Side-chain requirements of a minibinder for a flagellar rod protein

The target is a flagellar basal body rod protein from Desulfonauticus: MTIYPSLSALESFSLIQEVSANNLANINTNEFKSSRADLETGPQDQGVVVSQIIEDNSPGALIPEISLKEENSQVEQELTYVESSNTDLIQELTTELITETNFSANAKVLQTYDSMVGTLLDLFA

The starting design is a minibinder of 79 residues: SEIDKIAERLIENISKLIGVLKRLKELPPEQAKLIRRIFEIYKRQLSKISDFVDDPETQEKIAKATEELDEVIKELEAQ

Computed backbone of the complex, before any changes:
């Protein structure tokens, strides 16, 4: 049994979680464009690796904004629109659920290996 | 070790997100519910990786991050 495919998968899913956390951290950042990580299988079809990180350039919702401006020595209200973040909370939750499931599966492999190594080390300690 | 590096990455990302979300005064109830579920996922991830971390400093960071997650989850539930 080798643990390198499971370590690779944990690293990759932790990176996916990092991208998702960054999207979530910018949910109120105007004009923010979310990103996603694409996966591919690792060597010998074992584990997964992140192949690329792609920005989603779709538009965020337009939010009306009232601003004040001065014209002819008077303050006037102007209605403008700002583009909000295009982060989709349902999509991020879906990503996090999938990531947790795969993270847990690979962590169980390491837990089994660690239990076997720990037992041997205890006997010699 | 590789496990310790993975744990540090998770902790850093969770702490960053908590810091940002604390600055948000009010969230629509549907957004708060979704974010709360995401934080519960993070808490489960930290619990899983805690079993493999050998470094006592990293274990302490995991425990602190878990406590912070518990606090934020309770705050989101109160909304």
């Amino acid at each position: 049994m080798t643990i390198y495919p499971s370590l690779s998968a944990l690293e990759s899913f932790s990176l996916i979680q990092e991208v998702s956390a960054n999207n979530l951290a910018n949910i109120n950042t105007n004009e923010f464009k979310s990103s996603r990580a694409d996966l591919e299988t690792g060597p010998q079809d074992q584990g997964v690796v992140v192949s690329q990180i792609i920005e989603d350039n779709s538009p965020g919702a337009l939010i009306p904004e009232i601003s004040l401006k001065e014209e002819n020595s008077q303050v006037e209200q102007e209605l403008t629109y700002v583009e909000s973040s295009n982060t989709d909370l349902i999509q991020e939750l879906t990503t996090e659920l999938i990531t947790e499931t795969n993270f847990s599966a690979n962590a169980k492999v390491l837990q089994t290996y660690d239990s076997m190594v720990g037992t041997l080390l205890d006997l010699f300690a | 070790s590789e496990i310790d590096k993975i744990a540090e990455r998770l902790i850093e990302n969770i702490s960053k997100l908590i810091g940002v979300l604390k600055r948000l005064k009010e969230l629509p109830p549907e957004q708060a519910k979704l974010i709360r579920r995401i934080f519960e996922i993070y808490k489960r991830q930290l619990s899983k990786i805690s079993d493999f971390v050998d470094d006592p400093e990293t274990q302490e960071k995991i425990a602190k991050a878990t406590e912070e997650l518990d606090e934020v989850i309770k705050e989101l539930e109160a909304q």

The site comprises two helical stretches of the target, Leu7 to Ala25 and Leu89 to Gln111, and the loop residues Ile27 and Asn28. It mixes nonpolar side chains with glutamates and small polar residues, and the binder meets it with its first and second helices. All structures and binding effects described here are computed predictions, not experimental findings. Each variant carries mutations in the binder and is compared with the template, the best design up to that point, which is initially the starting design.

The first variant, Glu2→Lys with Gln45→Asn, is predicted to be neutral. In the template, Glu2 only grazes target Leu7, and Gln45 lies loosely against target Gln17, Thr99, Glu100 and Phe103. Such light contacts may leave little to lose, although the variant has no reliable pose in which to check this. The template is unchanged.

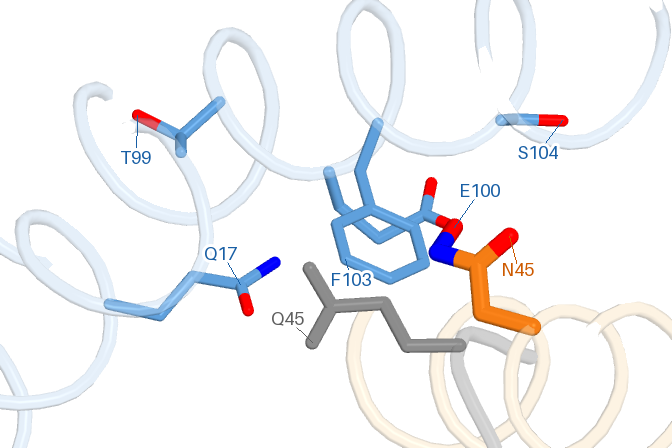
Gln45→Asn near target Gln17, Thr99, Glu100, Phe103 and Ser104, with the old side chain in gray, the new one in orange and target residues in blue. Each close-up shows one of several predicted models, with close polar atoms joined by dashes; some don't hold up in repeat predictions, and the text doesn't count them.

Arg9→Glu with Ile41→Val is predicted to weaken binding. Arg9, on the first helix, forms salt bridges with target Glu11 and Glu18 and a hydrogen bond with Ser14, while Ile41, on the second, rests against target Glu96, Leu97 and Glu100. The new pose is uncertain, but placing an acid among acids and shortening a packed side chain could each be costly.

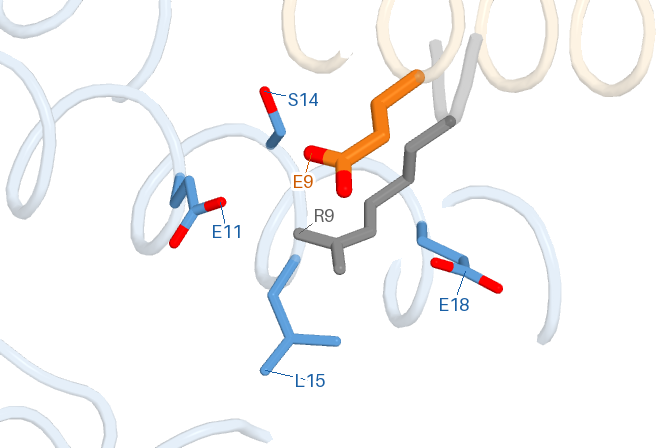
Arg9→Glu beside target Glu11, Ser14, Leu15 and Glu18.

Asn13→Gln with Leu24→Ala is predicted to be tolerated, without a gain. The longer Gln13 keeps the contacts with target Glu18 and Ala21, reaches Gln17 and forms a hydrogen bond to the backbone of Ser14. In the binder's loop, Ala24 largely gives up the leucine's contact with target Asn28. The effects may cancel or both be small, and neither mutation is kept.

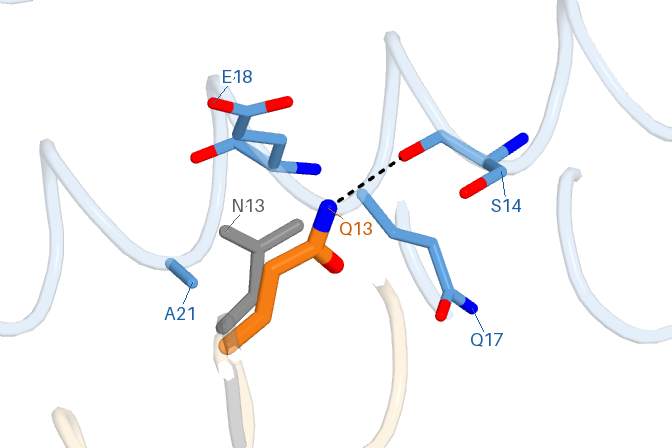
Asn13→Gln among target Ser14, Gln17, Glu18 and Ala21.

Ile41→Leu alone is predicted to be deleterious. Leucine matches isoleucine in size but branches one carbon farther from the backbone. No dependable pose emerges, so it can only be inferred that the surface formed by target Glu96, Leu97 and Glu100 prefers the shape of isoleucine, a reading also consistent with the valine variant.

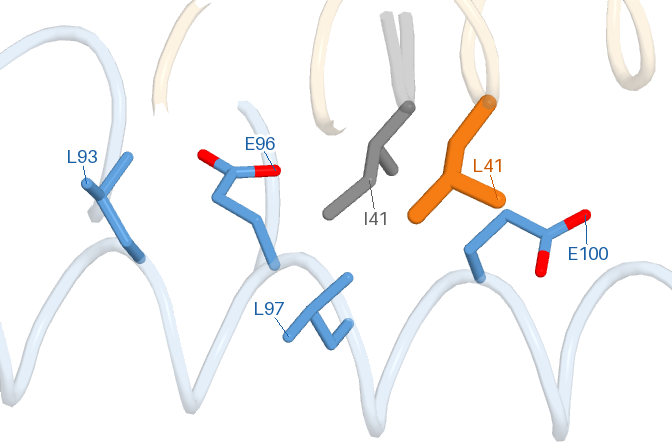
Ile41→Leu against target Leu93, Glu96, Leu97 and Glu100.

The pair Tyr42→Val and Arg44→Met is inferior by the score. In the template's second helix, Tyr42 lies against target Gln17 and Glu96 and hydrogen-bonds to the latter, while Arg44 forms a salt bridge with target Glu100. Neither nonpolar replacement can make these polar interactions, but the pose is unresolved and the cost cannot be divided between them.

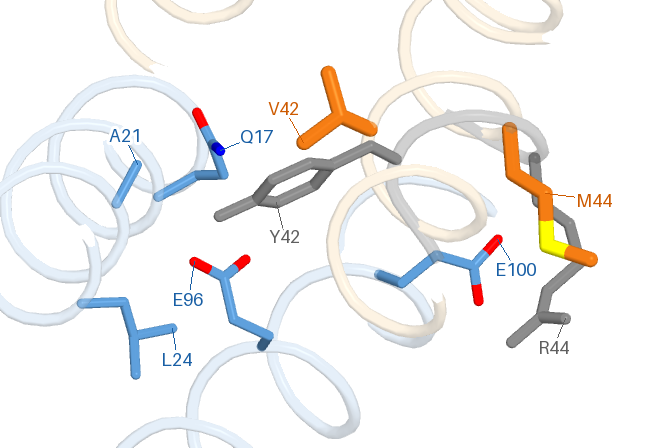
Tyr42→Val and Arg44→Met with target Gln17, Ala21, Leu24, Glu96 and Glu100.

Combining Arg9→Asn with Leu10→Phe is predicted to weaken binding. Asparagine lacks the charge and reach with which Arg9 engages the target's glutamates. Binder Leu10 only brushes target Ser14, Gln17 and Phe103, and a rigid ring may not fit in its place. Both explanations are tentative, since the variant cannot be placed with confidence.

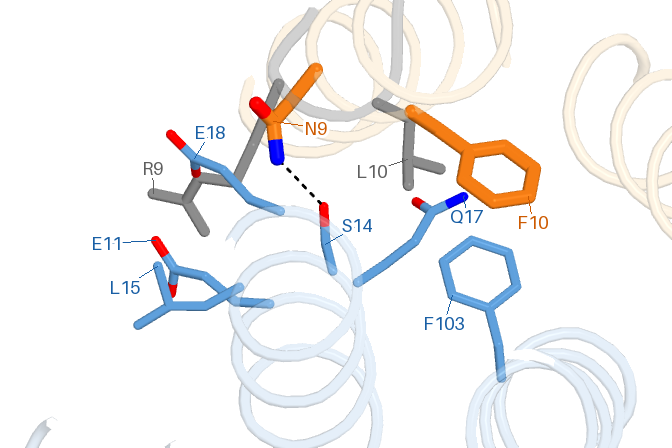
Arg9→Asn and Leu10→Phe with target Glu11, Ser14, Leu15, Gln17, Glu18 and Phe103.

Glu12→Arg is predicted to strengthen binding. Glu12, on the first helix, has no persistent contact with the target, and Arg12 makes only a glancing one with target Glu18. Direct contact therefore explains little, and the benefit more plausibly comes from exchanging a negative charge for a positive one near an acidic surface. This variant becomes the template.

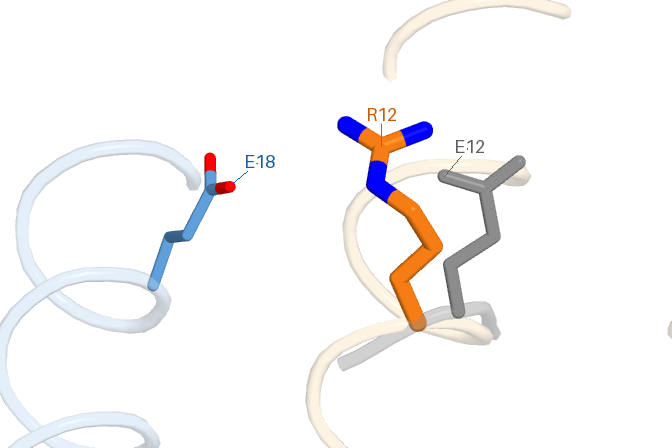
Glu12→Arg near target Glu18.

Gln45→His with Phe52→Trp is predicted to be severely damaging. In the current template, Gln45 hydrogen-bonds to target Gln17 and lies against Phe103, and Phe52, farther along the second helix, covers target Leu110 and Gln111. Both replacements are bulkier and might crowd the interface, although no trustworthy pose shows whether either does.

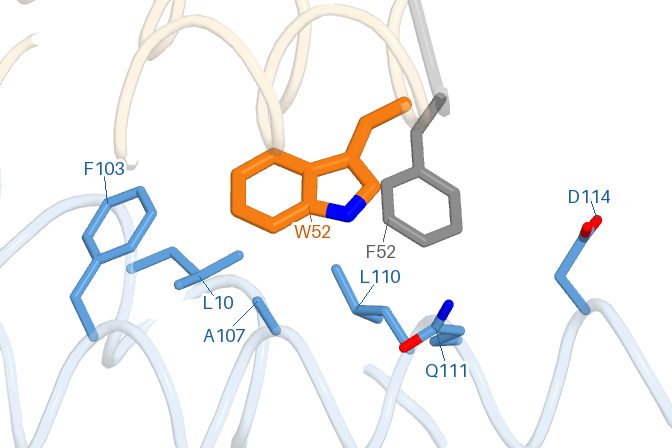
Phe52→Trp, with the variant laid onto the earlier design's pose, near target Leu10, Phe103, Ala107, Leu110, Gln111 and Asp114.

Leu10→Phe with Ile35→Ala is far inferior by the score. Alanine probably loses the nonpolar contact that Ile35, on the second helix, makes with target Leu89, but the modelled complex is too uncertain to confirm it. Phe10 again appears in an unfavorable pair, which casts suspicion on the ring without isolating its effect.

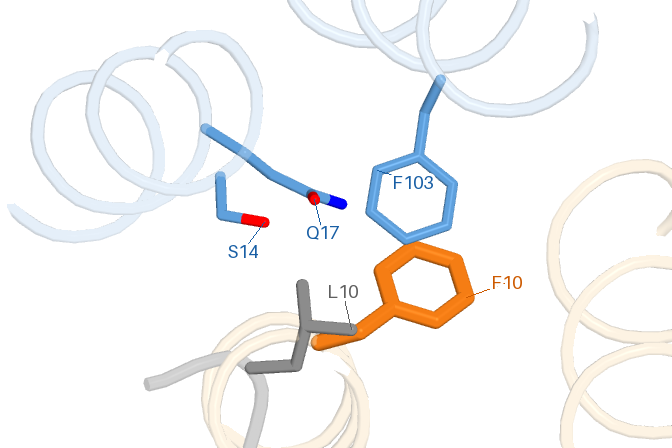
Leu10→Phe beside target Ser14, Gln17 and Phe103.

For Lys16→His with Tyr42→Leu, binding is predicted to weaken sharply. Lys16, on the first helix, lies against target Ala25, which the shorter histidine may not reach. Leucine, like valine before it, removes the ring and hydroxyl that Tyr42 presents to target Gln17 and Glu96. Without a reliable pose, the contribution of each remains open.

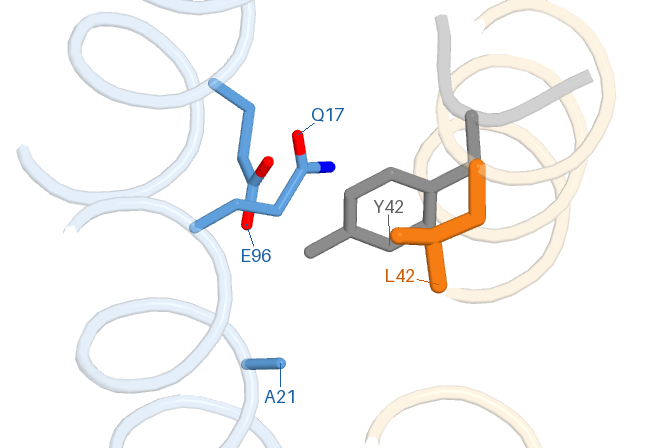
Tyr42→Leu near target Gln17, Ala21 and Glu96.

Glu30→Leu with Lys48→Leu is predicted to be strongly beneficial. Both lie on the second helix, and neither residue at position 30 contacts the target steadily. Lys48 touches and hydrogen-bonds to target Ser104, whereas Leu48 gives up the bond and lies across both Ser104 and Ala107. A nonpolar side chain plausibly suits these small residues, since it covers them without burying a charge. Removing an acid at position 30 may also help, so the credit belongs to the pair. Both mutations join Arg12 in the template.

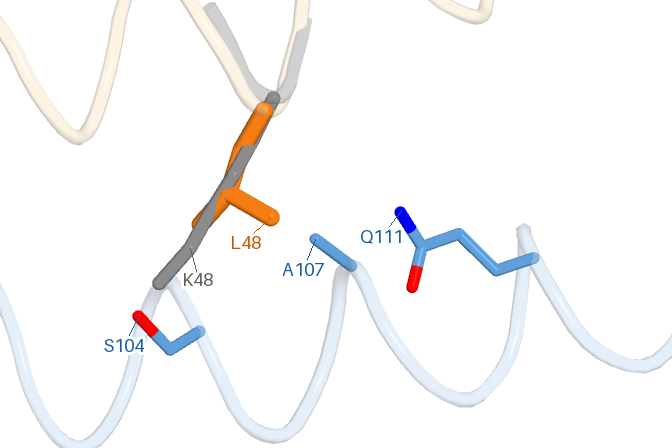
Lys48→Leu with target Ser104, Ala107 and Gln111.

Tyr42→Lys is predicted to be highly deleterious. In place of the tyrosine's packing and hydrogen bond with target Glu96, lysine forms a salt bridge to that residue and a hydrogen bond to Gln17. Elsewhere, Arg12 pairs with target Glu18, Arg37 moves from target Leu93 to Leu97, and Gln45 meets target Glu100, while Leu34 and Ile35 lose target Leu89. Taken with the valine and leucine variants, this suggests that the ring helps seat the second helix in a way that added polar contacts cannot replace.

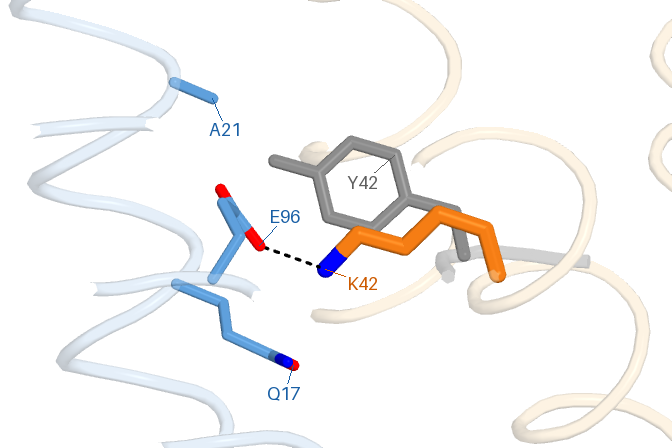
Tyr42→Lys among target Gln17, Ala21 and Glu96.

Arg9→Lys with Gln31→Ile scores as markedly inferior. In this template, Arg9 lies along target Ser14, Leu15 and Glu18, with a hydrogen bond to the serine and a salt bridge to the glutamate. Gln31, early in the second helix, rests on target Leu89. Lysine keeps the charge but lacks arginine's broad guanidinium group. The pose is doubtful, however, and the loss could equally arise at position 31.

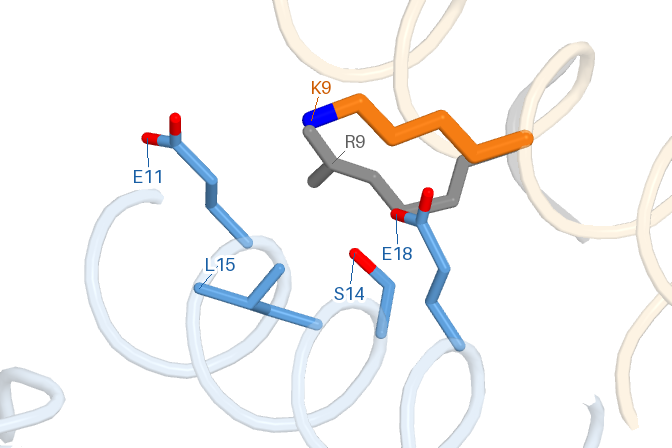
Arg9→Lys, with the variant laid onto the earlier design's pose, near target Glu11, Ser14, Leu15 and Glu18.

Leu17→Gln with Arg37→Ser is predicted to weaken binding greatly. On the first helix, position 17 exchanges nonpolar contact with target Leu24 for contact with Ala21 and a hydrogen bond to its backbone. On the second, Ser37 scarcely reaches target Leu93, against which Arg37 lies. Binder Leu10 gains target Phe103, but Arg9 loses its packing on target Glu18, and Asn13 leaves target Ala21. Uncovering the two target leucines probably costs more than the new bond returns.

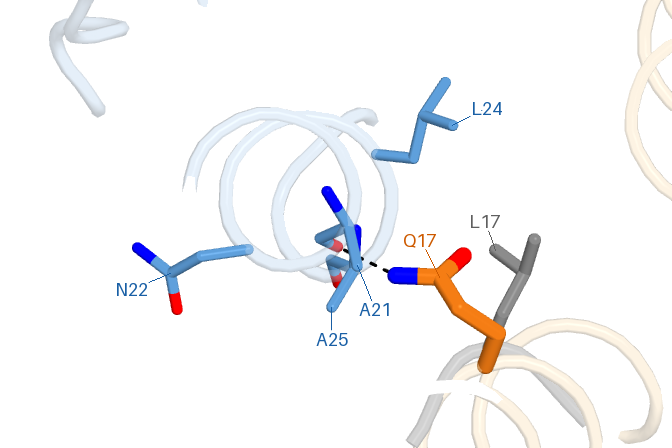
Leu17→Gln near target Ala21, Asn22, Leu24 and Ala25.

Arg9→Gln on its own is predicted to be very damaging. Glutamine still touches target Glu18, but the salt bridge is gone, as are the interactions with Ser14 and Leu15. A contact gained between binder Leu24 and target Asn28 does not compensate. This variant isolates position 9 and suggests that arginine's combination of length, charge and hydrogen bonding is what suits it.

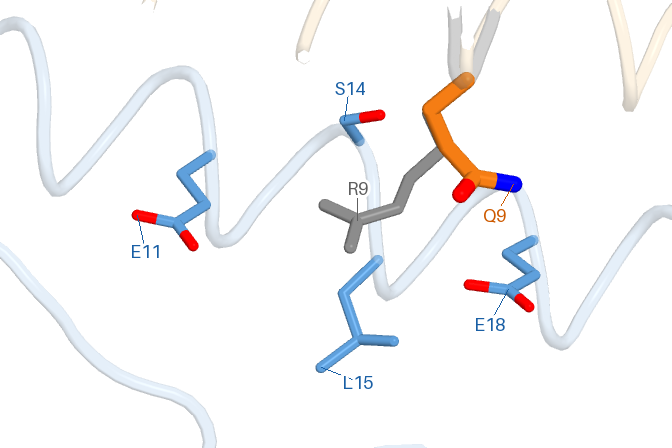
Arg9→Gln with target Glu11, Ser14, Leu15 and Glu18.

Leu34→Val with Ile35→Phe is predicted to be advantageous. Both original residues lie on target Leu89. Val34 keeps that contact and adds Leu93, while Phe35 reaches Leu24 on the target's other helical stretch, and binder Leu10 settles against target Phe103. Spreading nonpolar contact over these leucines may explain the gain, although neither mutation is tested alone. Arg37 loses target Leu93 and Tyr42 loses both its packing and hydrogen bond with target Glu96, so that bond appears dispensable. The pair is carried into the template.

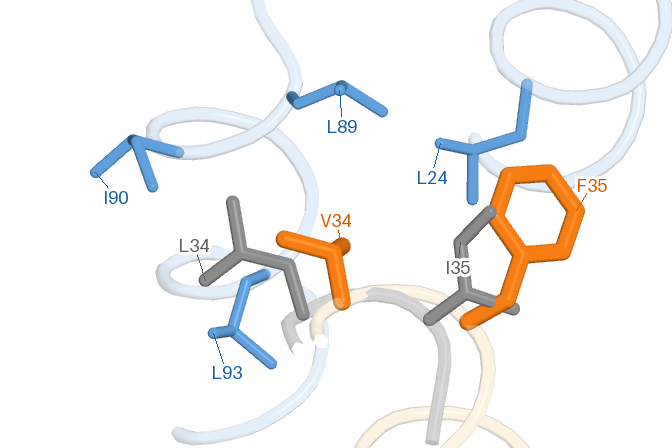
Leu34→Val and Ile35→Phe among target Leu24, Leu89, Ile90 and Leu93.

With Gln31→Ile alone, binding is predicted to weaken substantially. Gln31 now spans target Leu89 and the loop residue Ile27, whereas isoleucine retains only Leu89. Ile38 also loses target Leu24, although Gln45 gains target Glu100. Reach and flexibility seem to matter more here than hydrophobicity. The result also means that the earlier loss with Arg9→Lys cannot be assigned to the lysine.

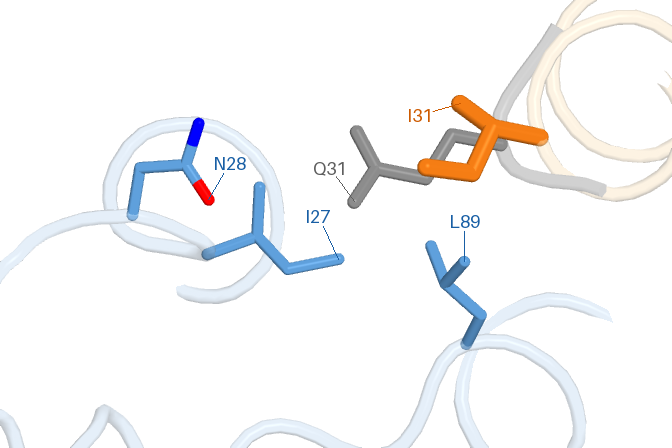
Gln31→Ile beside target Ile27, Asn28 and Leu89.

Val20→Ser with Gln45→Asn is predicted to be neutral. Ser20, on the first helix, stays against target Ala25 and adds a hydrogen bond to its backbone, while Asn45 reproduces the glutamine's hydrogen bond to target Gln17 and contact with Phe103. Arg37 gains target Leu93 and a salt bridge to Glu100, and Tyr42 bonds to the backbone of target Gln17. These additions bring no evident benefit, perhaps because polar groups must shed water to pair. The template stands.

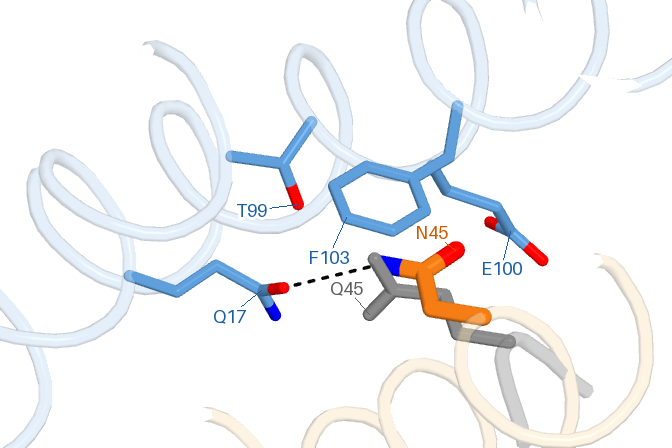
Gln45→Asn with target Gln17, Thr99, Glu100 and Phe103.

Arg9→Glu with Asp51→Asn is predicted to be strongly deleterious. Glu9 still hydrogen-bonds to target Ser14 but loses the packing on Ser14 and Leu15 and the salt bridge to Glu18, whose charge it now shares. Position 51, on the second helix, loses only a marginal contact with target Gln111. Binder Leu10 leaves target Phe103, while Arg37 regains target Leu93 and Tyr42 its bond to target Glu96. Given the glutamine variant, position 9 is the likelier cause.

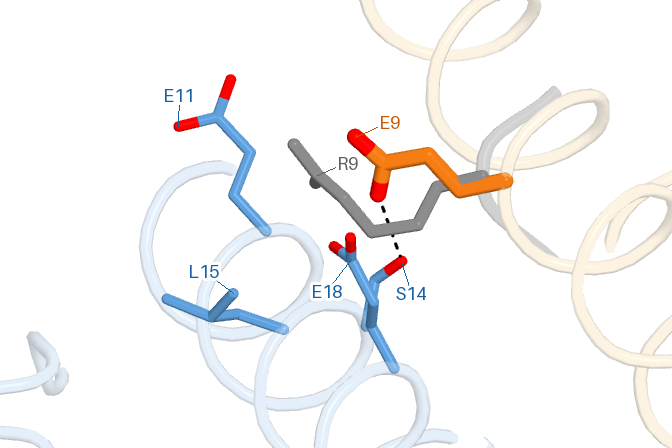
Arg9→Glu near target Glu11, Ser14, Leu15 and Glu18.

The best design overall carries Glu12→Arg, Glu30→Leu, Leu34→Val, Ile35→Phe and Lys48→Leu. It is far superior to the starting design by the score, and its interface is predicted with confidence. Its sequence is: SEIDKIAERLIRNISKLIGVLKRLKELPPLQAKVFRRIFEIYKRQLSLISDFVDDPETQEKIAKATEELDEVIKELEAQ

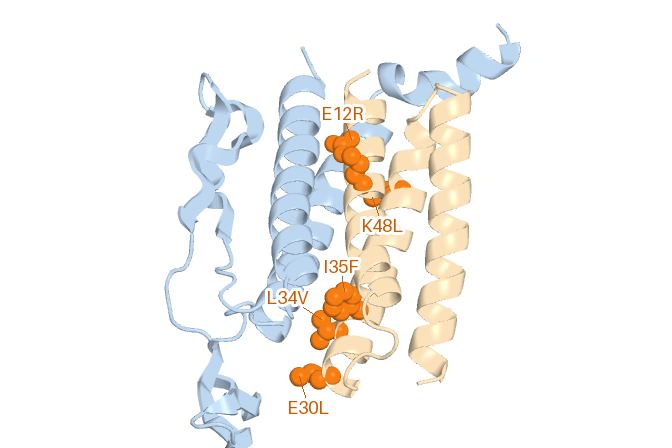
The whole final complex, with the target in pale blue, the binder in pale orange and side chains that differ from the start as orange spheres.

Against this target, the predictions favor positive charge on the first helix beside the target's acidic residues. Arg9 has the clearest support, engaging target Ser14, Leu15 and Glu18, and Arg12 is preferred to glutamate nearby. Nonpolar residues flank them in the final model, with binder Ile3 on target Leu7, Ile6 and Leu10 on target Phe103, and Leu17 on target Ala21 and Leu24.

On the second helix, the predictions favor well-fitted, mostly nonpolar side chains. Leu30, which touches target Leu89 in the final model, joins Val34, Phe35 and Ile38 in covering the patch of target Leu24, Leu89 and Leu93, while the long, polar Gln31 extends to target Ile27. Isoleucine is preferred at position 41, against target Leu97, and tyrosine at 42, against target Gln17. Position 45 accepts either amide for its bond to target Gln17. Leu48 on target Ser104, Phe52 on target Leu110 and Gln111, and the salt bridge from Arg44 to target Glu100 complete this face, although none is tested in isolation.

The changes to avoid, according to the predictions, are removing the positive charge at position 9, replacing the ring at 42, and introducing isoleucine at 31 or leucine at 41. Larger rings at 10, 45 and 52 are suspect on the weaker evidence of paired mutations. Added hydrogen bonds and salt bridges are not in themselves predicted to strengthen binding, particularly when nonpolar contact is lost along with them.